Interviewer: What is the target, and where does the binder meet it?

Designer: It is a bacterial DUF1801 domain-containing protein. The binder, a nanobody, sits against a patch made mostly of helices and loops, including the C-terminal end. Every structure and binding outcome here is computed rather than measured.

Interviewer: The target sequence is: MAKKAIPADVQQRAVEVVERFNREVLGSDCICYVPRFKGVFLYLDRQGAAAPGPICRLKYTGSFEKWEFAIFKYSSMTYDSHEWMFPGSQFIDGTIEGAMKAGMEAYPG

The starting nanobody is: QVQLVESGGGLVQAGGSLRLSCAASGFTFRIAVMAWFRRAPGKEREFVAYISGLFGTIEYTDSVKGRFTISRDHAKNTVSLQMNSLRPEDTAVYYCAKIDGYFNGELAYWGQGTRVTVSA

A model of the two together, with the target as the first chain:
């Protein structure tokens, strides 16, 4: 089976968005998001917290403004794209920035 | 070490008001999500309200909307719960919480609780 991947230019744009958010919103507190790419997915993990680990996953759908969001659930150790009843879900709007805001509300520390 | 100390509980007649306060220390208050939970006799702990640090998001459980107001004071590292129009069903031990993750089960830090009793 051939593996699909997020195009390199899309990956670079995504990294720039994550780095800007880390710098401008999170600042010197060092609770930064770290992007990981695997296949069509962008995983957003958080470093610098007491327990770094997965926050959410974004599926690339062919449009930079239409990423499909899934929250990571530590209770089940899975990403759940059907879960939307949680603090911060109001920020989910198809953008990477919205996903990062949602993740900060769902997993603030 | 995370410390959360609640105060302001007591006995009040129905229709009255109380203000709960939670003094927080041992963590970065600016970014924390702080919450109030309560436990009525014989029941499980239930969500009352939360307030986020970064984006100012505030949510309440339906049964307290319009009667309770959560607020935070960044200078004093405190979170408060103003409880108006109190009802006997609001009787519970109220707990301040620092939420580390919504889906993490017991990954929250809890205060010792402050008792609120609302008499008919």
């Amino acid at each position: 089976m051939a593996k699909k991947a997020i195009p390199a230019d899309v990956q670079q744009r995504a990294v720039e968005v994550v780095e800007r958010f880390n710098r401008e919103v999170l600042g010197s507190d060092c609770i930064c998001y770290v992007p990981r790419f695997k296949g069509v997915f962008l995983y957003l993990d958080r470093q610098g917290a007491a327990a770094p680990g997965p926050i959410c996953r974004l599926k690339y759908t062919g449009s930079f403004e239409k990423w499909e969001f899934a929250i990571f659930k530590y209770s089940s150790m899975t990403y759940d794209s059907h879960e939307w009843m949680f603090p911060g879900s109001q920020f989910i709007d198809g953008t990477i920035e919205g996903a990062m805001k949602a993740g900060m509300e769902a997993y603030p520390g | 070490q995370v410390q959360l100390v609640e105060s302001g509980g007591g006995l009040v007649q129905a229709g009255g008001s109380l203000r709960l306060s939670c003094a927080a220390s041992g963590f970065t208050f600016r970014i924390a999500v702080m919450a109030w939970f309560r436990r009525a006799p014989g029941k499980e702990r239930e969500f009352v309200a939360y307030i986020s640090g970064l984006f100012g998001t505030i949510e309440y459980t339906d049964s307290v909307k319009g009667r309770f107001t959560i607020s935070r004071d960044h200078a004093k590292n405190t979170v408060s719960l103003q409880m108006n129009s109190l009802r006997p069903e609001d009787t519970a031990v109220y707990y301040c919480a620092k939420i580390d993750g919504y889906f993490n089960g017991e990954l929250a830090y809890w205060g010792q609780g402050t008792r609120v009793t609302v008499s008919a």

How do they fit together?

Designer: I number each chain sequentially, not by an antibody scheme. In the binder's CDR1 loop, R30 forms a salt bridge with target D29. In CDR2, S52 and T57 hydrogen-bond to target E105, while L54 and F55 lean on the target's helices. In CDR3, Y102 and F103 gather around target F86.

Interviewer: Would I31P/F55L/T57H/D100R change how the nanobody binds?

Designer: Binder I31 touches the target's own I31, and F55 rests against target V25, F91, K101 and E105. T57 hydrogen-bonds to target Q90 and E105, and D100 shares a backbone hydrogen bond with target G109. Yes, the variant is predicted to bind more weakly than the start. It has no reliable placement on the target, and no single substitution can be blamed.

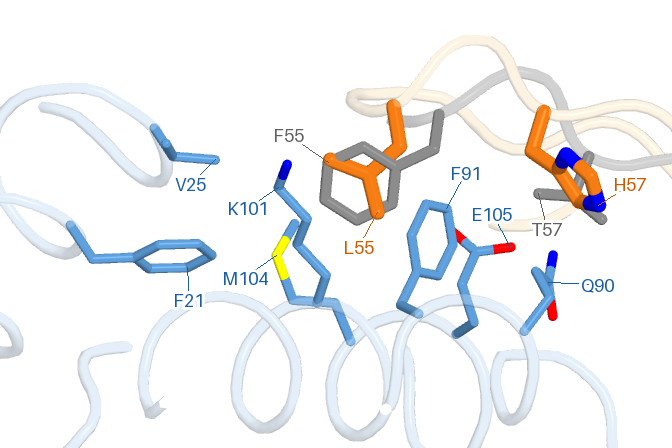
F55L and T57H near target V25, Q90, F91 and E105, with old side chains gray, new ones orange and target residues blue. In every panel, a dashed line is a polar contact in that particular model; the text goes by what most predictions agree on, which may be fewer bonds.

Interviewer: Is it a worse binder after V33Y/Y102P/N104G/G105D?

Designer: Binder V33 touches target P108, N104 touches target Y74, and G105 has no lasting contact. Y102 lies against target F86, P87 and A106, with a backbone hydrogen bond to A106. Yes, it is predicted to bind worse. Moving glycines and adding proline could reshape CDR3, but the pose is too uncertain to tell.

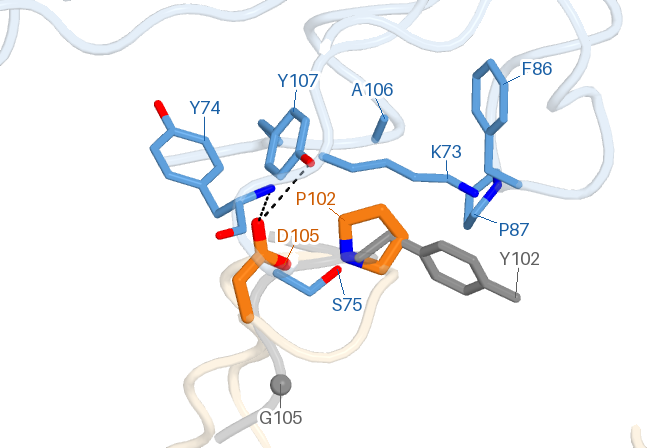
Y102P and G105D with target Y74, F86, P87 and A106.

Interviewer: Is F103Y an upgrade?

Designer: Binder F103 nestles among target I71, K73, E83, F86 and Y107, and its backbone bonds to that of target S75. No, it is more of a sidegrade in the prediction, and is not kept. The tyrosine holds no consistent contact, while binder K98 gains a hydrogen bond to the backbone of target G109. These contacts do not explain why so little changes overall.

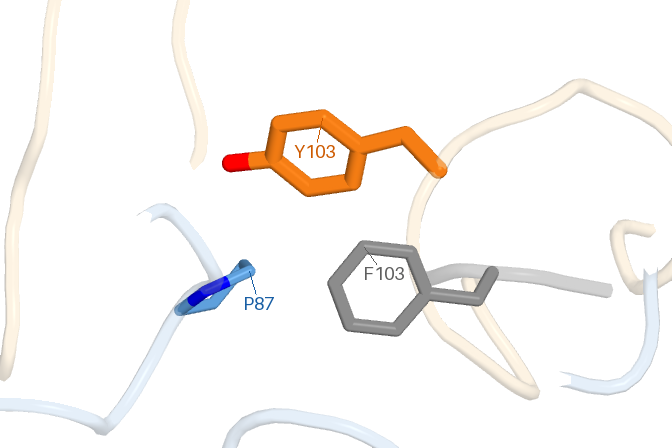
F103Y near target P87, with the old binder laid onto the new pose.

Interviewer: What about T57K? Is it worth it?

Designer: That replaces the threonine bonded to target Q90 and E105. Probably not; binding is predicted to fall, and no dependable pose emerges. Lysine might seem a natural partner for glutamate, but it may be too long for a spot where a short hydroxyl side chain already reaches.

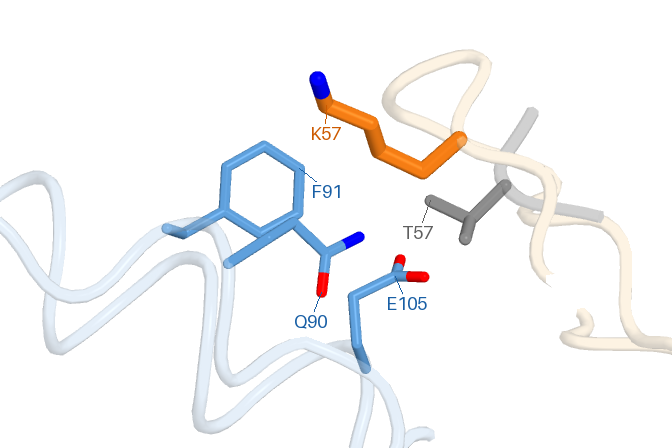
T57K beside target Q90, F91 and E105.

Interviewer: Say whether Y50F/L54R/F55Q/Y102R raises binding.

Designer: Binder Y50 touches target P87, L54 touches target M104, F55 covers target V25 and F91, and Y102 meets target F86, P87 and A106. It doesn't; it lowers predicted binding sharply. No clear pose remains. Trading three large, mostly nonpolar side chains for polar or charged ones plausibly strips away much of the packing.

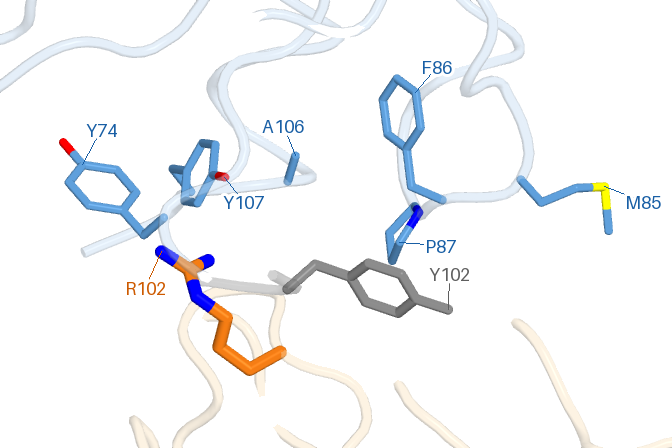
Y102R near target F86, P87 and A106, with the variant laid onto the earlier design's pose.

Interviewer: What's the likely effect of L54Y/F55V/T57H/N104F?

Designer: The three CDR2 residues span the target's helical face, including M104, F91 and E105, while binder N104 touches target Y74. Likely a loss in binding, with the placement unresolved. Valine may fill less of the phenylalanine's space, or histidine may miss the threonine's hydrogen bonds, but neither is tested alone.

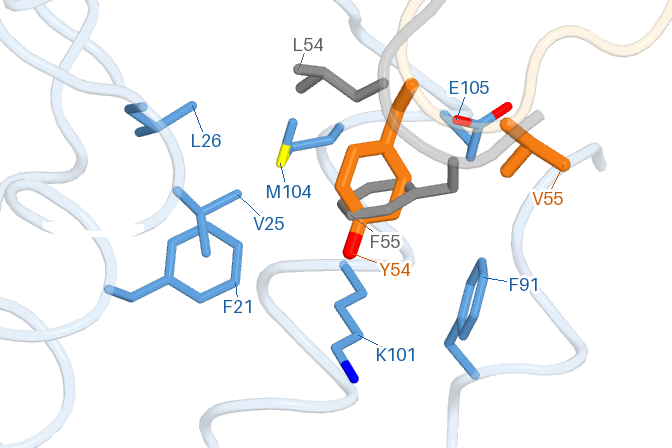
F55V and L54Y with target V25, F91, M104 and E105.

Interviewer: Would Y102R alone make any difference?

Designer: It removes the ring lying on target F86, P87 and A106. Yes, weaker binding is predicted, without a trustworthy pose. A flexible, charged side chain probably suits that nonpolar patch poorly.

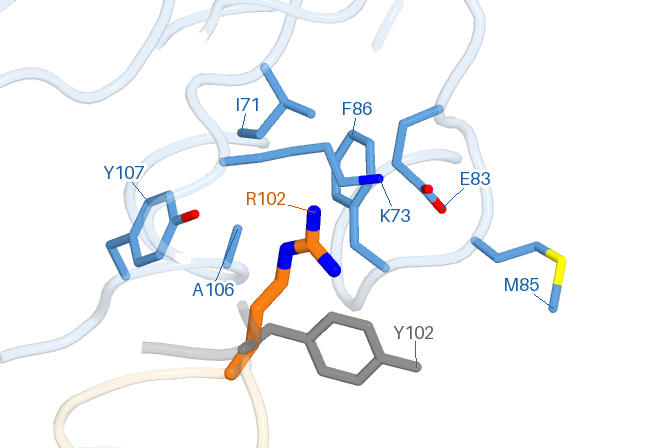
Y102R among target K73, E83, F86 and A106.

Interviewer: Does I31L/Y50L/Y102R/N104M make a worse binder?

Designer: In order, the original residues touch target I31, P87, the patch around F86, and Y74. Yes, it is expected to bind worse, and its position is uncertain. Y102R is unfavorable alone, and its companions do not rescue it. The start remains the best design so far.

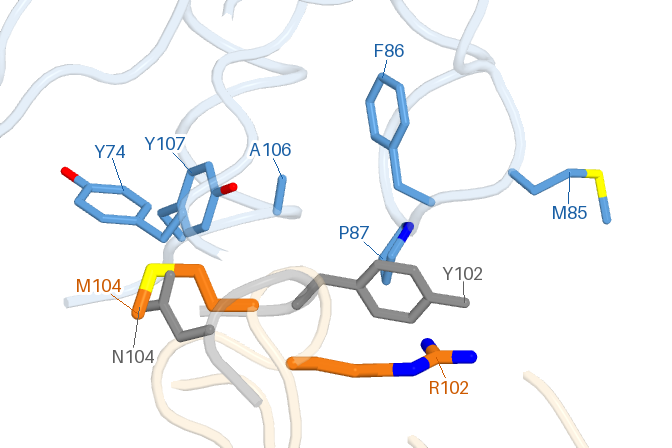
Y102R and N104M near target Y74, F86 and P87.

Interviewer: Is G105A an upgrade?

Designer: Binder G105 sits in CDR3 without a stable target contact. Yes, a predicted upgrade, and this becomes the best design so far. Alanine has no stable contact either, so the contacts offer no explanation. It allows fewer backbone shapes than glycine and may steady the loop.

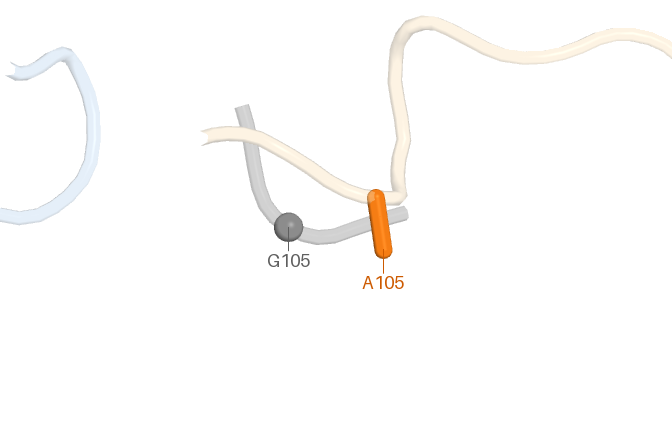
G105A, with no target residue close enough to be drawn.

Interviewer: With A105 carried forward, is Y102M worth it?

Designer: Binder Y102 still covers target F86, P87 and A106. Probably not; binding is predicted to drop. Methionine keeps the backbone bond to target A106 and still touches P87, but loses the packing against F86 and A106. In this pose, the broad ring seems to supply something a slender chain cannot.

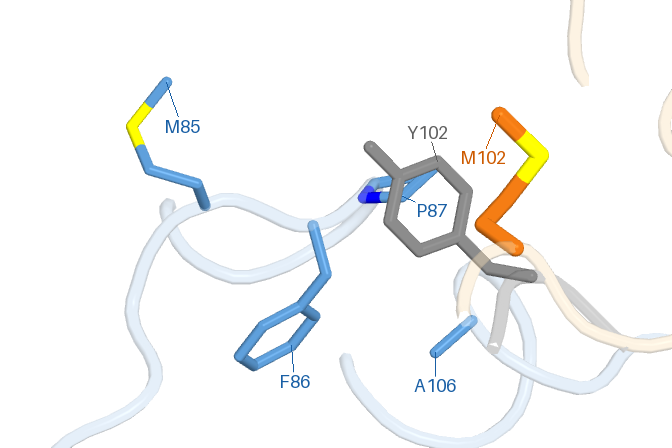
Y102M with target M85, F86, P87 and A106.

Interviewer: Tell me whether V33R/T57L/D100G/Y102P raises binding.

Designer: Binder V33 touches target P108, T57 bonds to target E105, and D100 and Y102 make backbone bonds to target G109 and A106, respectively. It doesn't; computed binding falls, and no convincing pose appears. Leucine cannot replace the threonine's hydroxyl, and arginine may crowd target P108, though the causes cannot be separated.

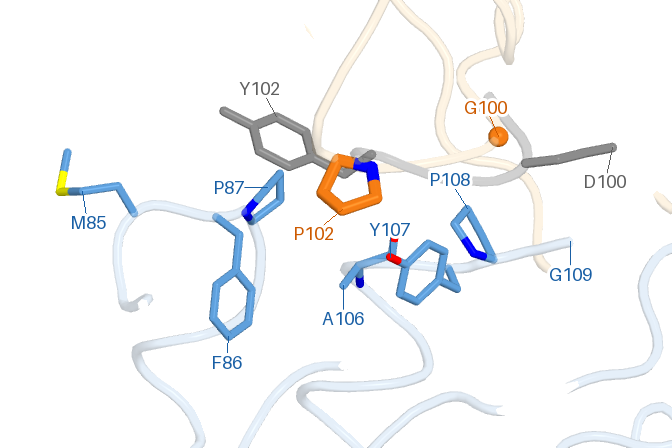
Y102P and D100G near target F86, A106, P108 and G109.

Interviewer: What's the likely effect of T28D/F55E/D100N/Y102I?

Designer: Binder T28 has no regular partner. F55 lies against target V25, F91, K101 and E105, D100 against target G109, and Y102 against the target's F86 patch. Likely a large loss in binding. There is no reliable pose to inspect, but putting glutamate beside nonpolar residues and the target's negative E105 is one plausible cause.

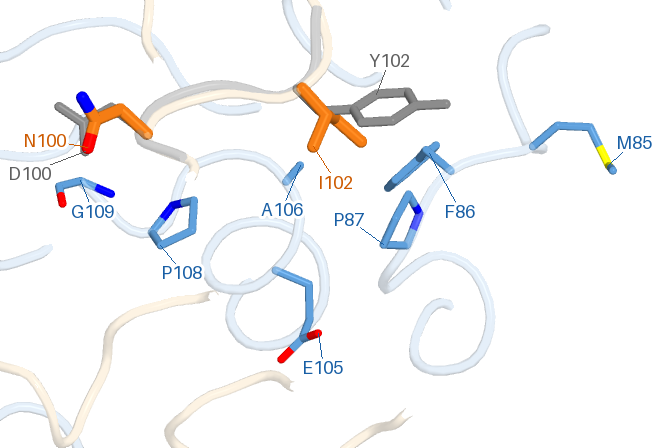
Y102I and D100N with target F86, P87, A106 and G109.

Interviewer: Would F103Y change binding now that the binder has A105?

Designer: Here F103 sits among target I71, K73, E83, F86 and Y107. Yes, it is predicted to bind more weakly than the best design so far. Tyrosine keeps those neighbors and adds a hydrogen bond to target E83, so the contacts do not account for the loss. An extra hydrogen bond need not be a net gain.

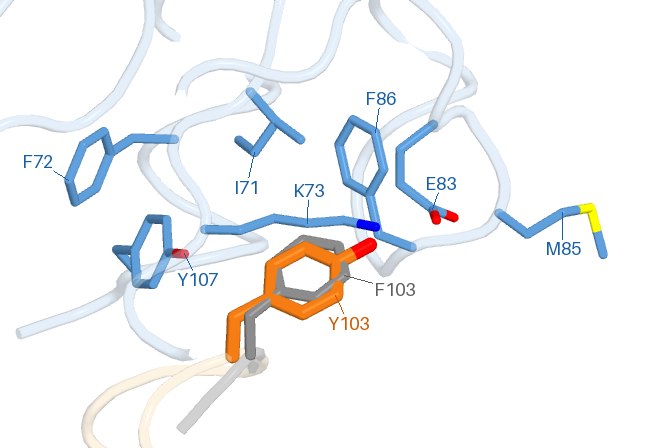
F103Y among target I71, K73, E83, F86 and Y107.

Interviewer: Is the binder worse after L54Y/Y102P/F103Y/E106D?

Designer: Binder L54 touches target M104, Y102 and F103 flank target F86, and E106 has no persistent contact. No, it is predicted to bind better, and all four substitutions enter the best design so far.

The pose shifts. Binder Y54 lies on target M104 and P108, hydrogen-bonding to target R46 and the P108 backbone. P102 meets target K73 and E83, former neighbors of binder F103. Y103 moves onto target M85, F86 and P87, with a backbone bond to M85, while D106 has no lasting partner.

Elsewhere, binder V33 and I99 reach target P87, F55 leaves target V25 and gains a backbone hydrogen bond to target E105, and D100 loses its bond to target G109. Since F103Y alone is unfavorable on the same design, and L54Y and Y102P appear in weaker variants, the benefit probably depends on the combination.

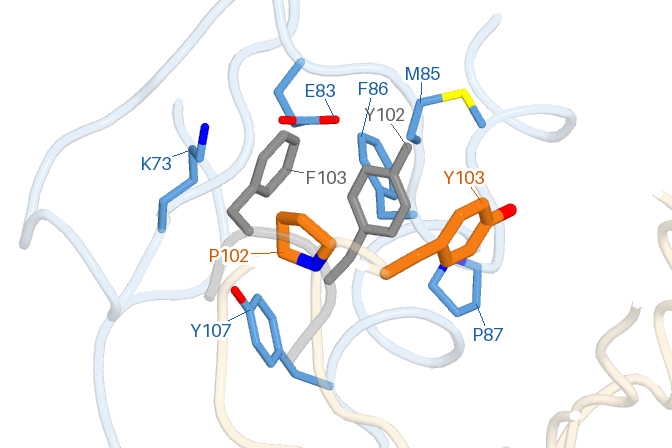
F103Y and Y102P near target K73, E83, M85 and F86, with the old binder laid onto the new pose.

Interviewer: Is V33T an upgrade on that?

Designer: Binder V33, in CDR1, now touches target P87 and P108. Yes, an upgrade in modelled binding, and it is carried forward. Threonine, shaped much like valine, keeps both contacts and adds a hydrogen bond to the backbone of target E105, which likely helps.

The neighbors adjust too. Binder Y50 bonds to target E105, and E59 bonds to target Q90 as T57 lets go of it. F55 regains target V25 but gives up target F91 and its backbone bond to E105.

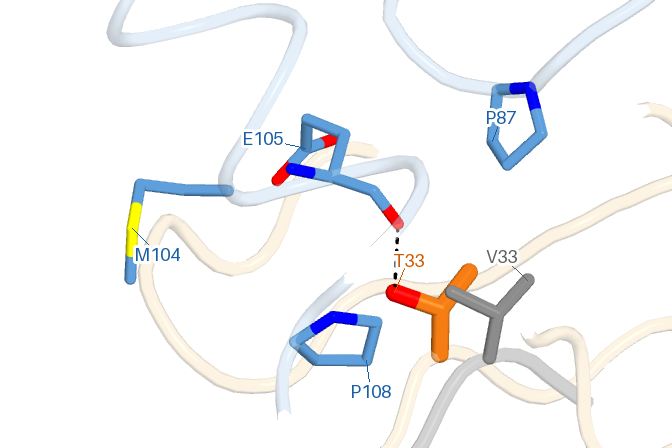
V33T beside target P87, M104, E105 and P108.

Interviewer: How about E59S? Is it worth making?

Designer: Binder E59, in CDR2, touches target Q90 and hydrogen-bonds to it. Not for binding; no real change is expected, so E59 stays. Serine loses the contact, suggesting that this bond contributes little.

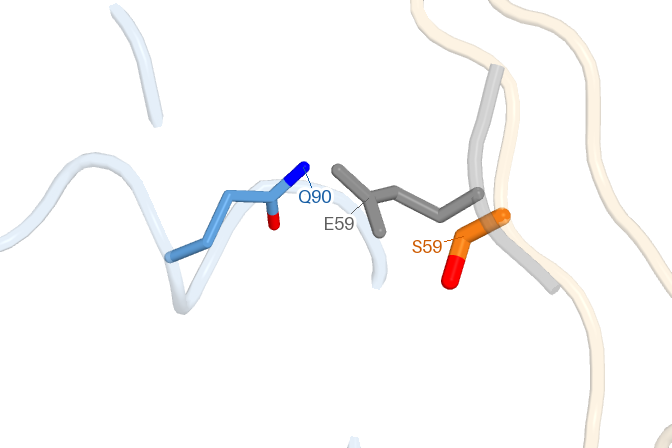
E59S near target Q90.

Interviewer: Say whether L107I raises binding.

Designer: Binder L107, in CDR3, rests on target Y74. It doesn't; it lowers predicted binding, so leucine stays. Isoleucine loses that contact, although binder D106 now touches target Y74 and bonds to the backbones of Y74 and S75. Branching closer to the backbone may spoil a fit that those bonds cannot replace.

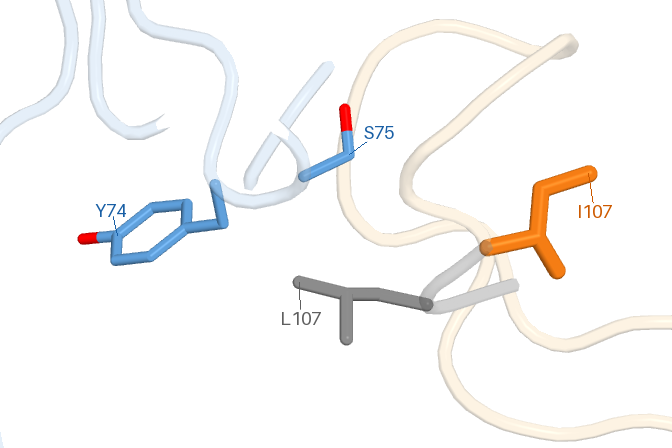
L107I with target Y74 and S75.

Interviewer: Which design is best overall?

Designer: The one carrying V33T/L54Y/Y102P/F103Y/G105A/E106D. It is predicted to bind far better than the start, and its interface is modelled with confidence. Its sequence is: QVQLVESGGGLVQAGGSLRLSCAASGFTFRIATMAWFRRAPGKEREFVAYISGYFGTIEYTDSVKGRFTISRDHAKNTVSLQMNSLRPEDTAVYYCAKIDGPYNADLAYWGQGTRVTVSA

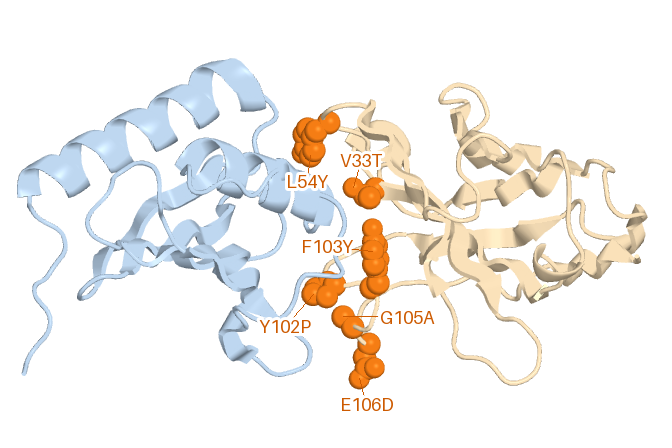
The whole final complex, with the target pale blue, the binder pale orange and side chains that differ from the start as orange spheres.

Interviewer: What does this target want from a binder?

Designer: The predictions favor hydroxyl groups around target E105: binder Y50, S52 and T57 bond to it, and T33 reaches its backbone. They also favor aromatic rings on the surrounding surface, with Y54 on target M104 and P108, and F55 against target V25, K101 and M104. Binder R30 keeps its salt bridge to target D29, while E59 appears replaceable.

In CDR3, they favor a ring over target F86 and P87, supplied by Y102 in the starting pose and by Y103 in the shifted one, where P102 meets target I71, E83 and F86. Alanine is preferred to glycine at binder position 105, and leucine to isoleucine at 107.

They disfavor lysine at binder position 57 and, in the starting pose, arginine or methionine at 102. Every variant replacing F55 also fares worse, though always alongside other substitutions. Y102P and F103Y are favored only within the combination that shifts the pose, so neither should be borrowed on its own.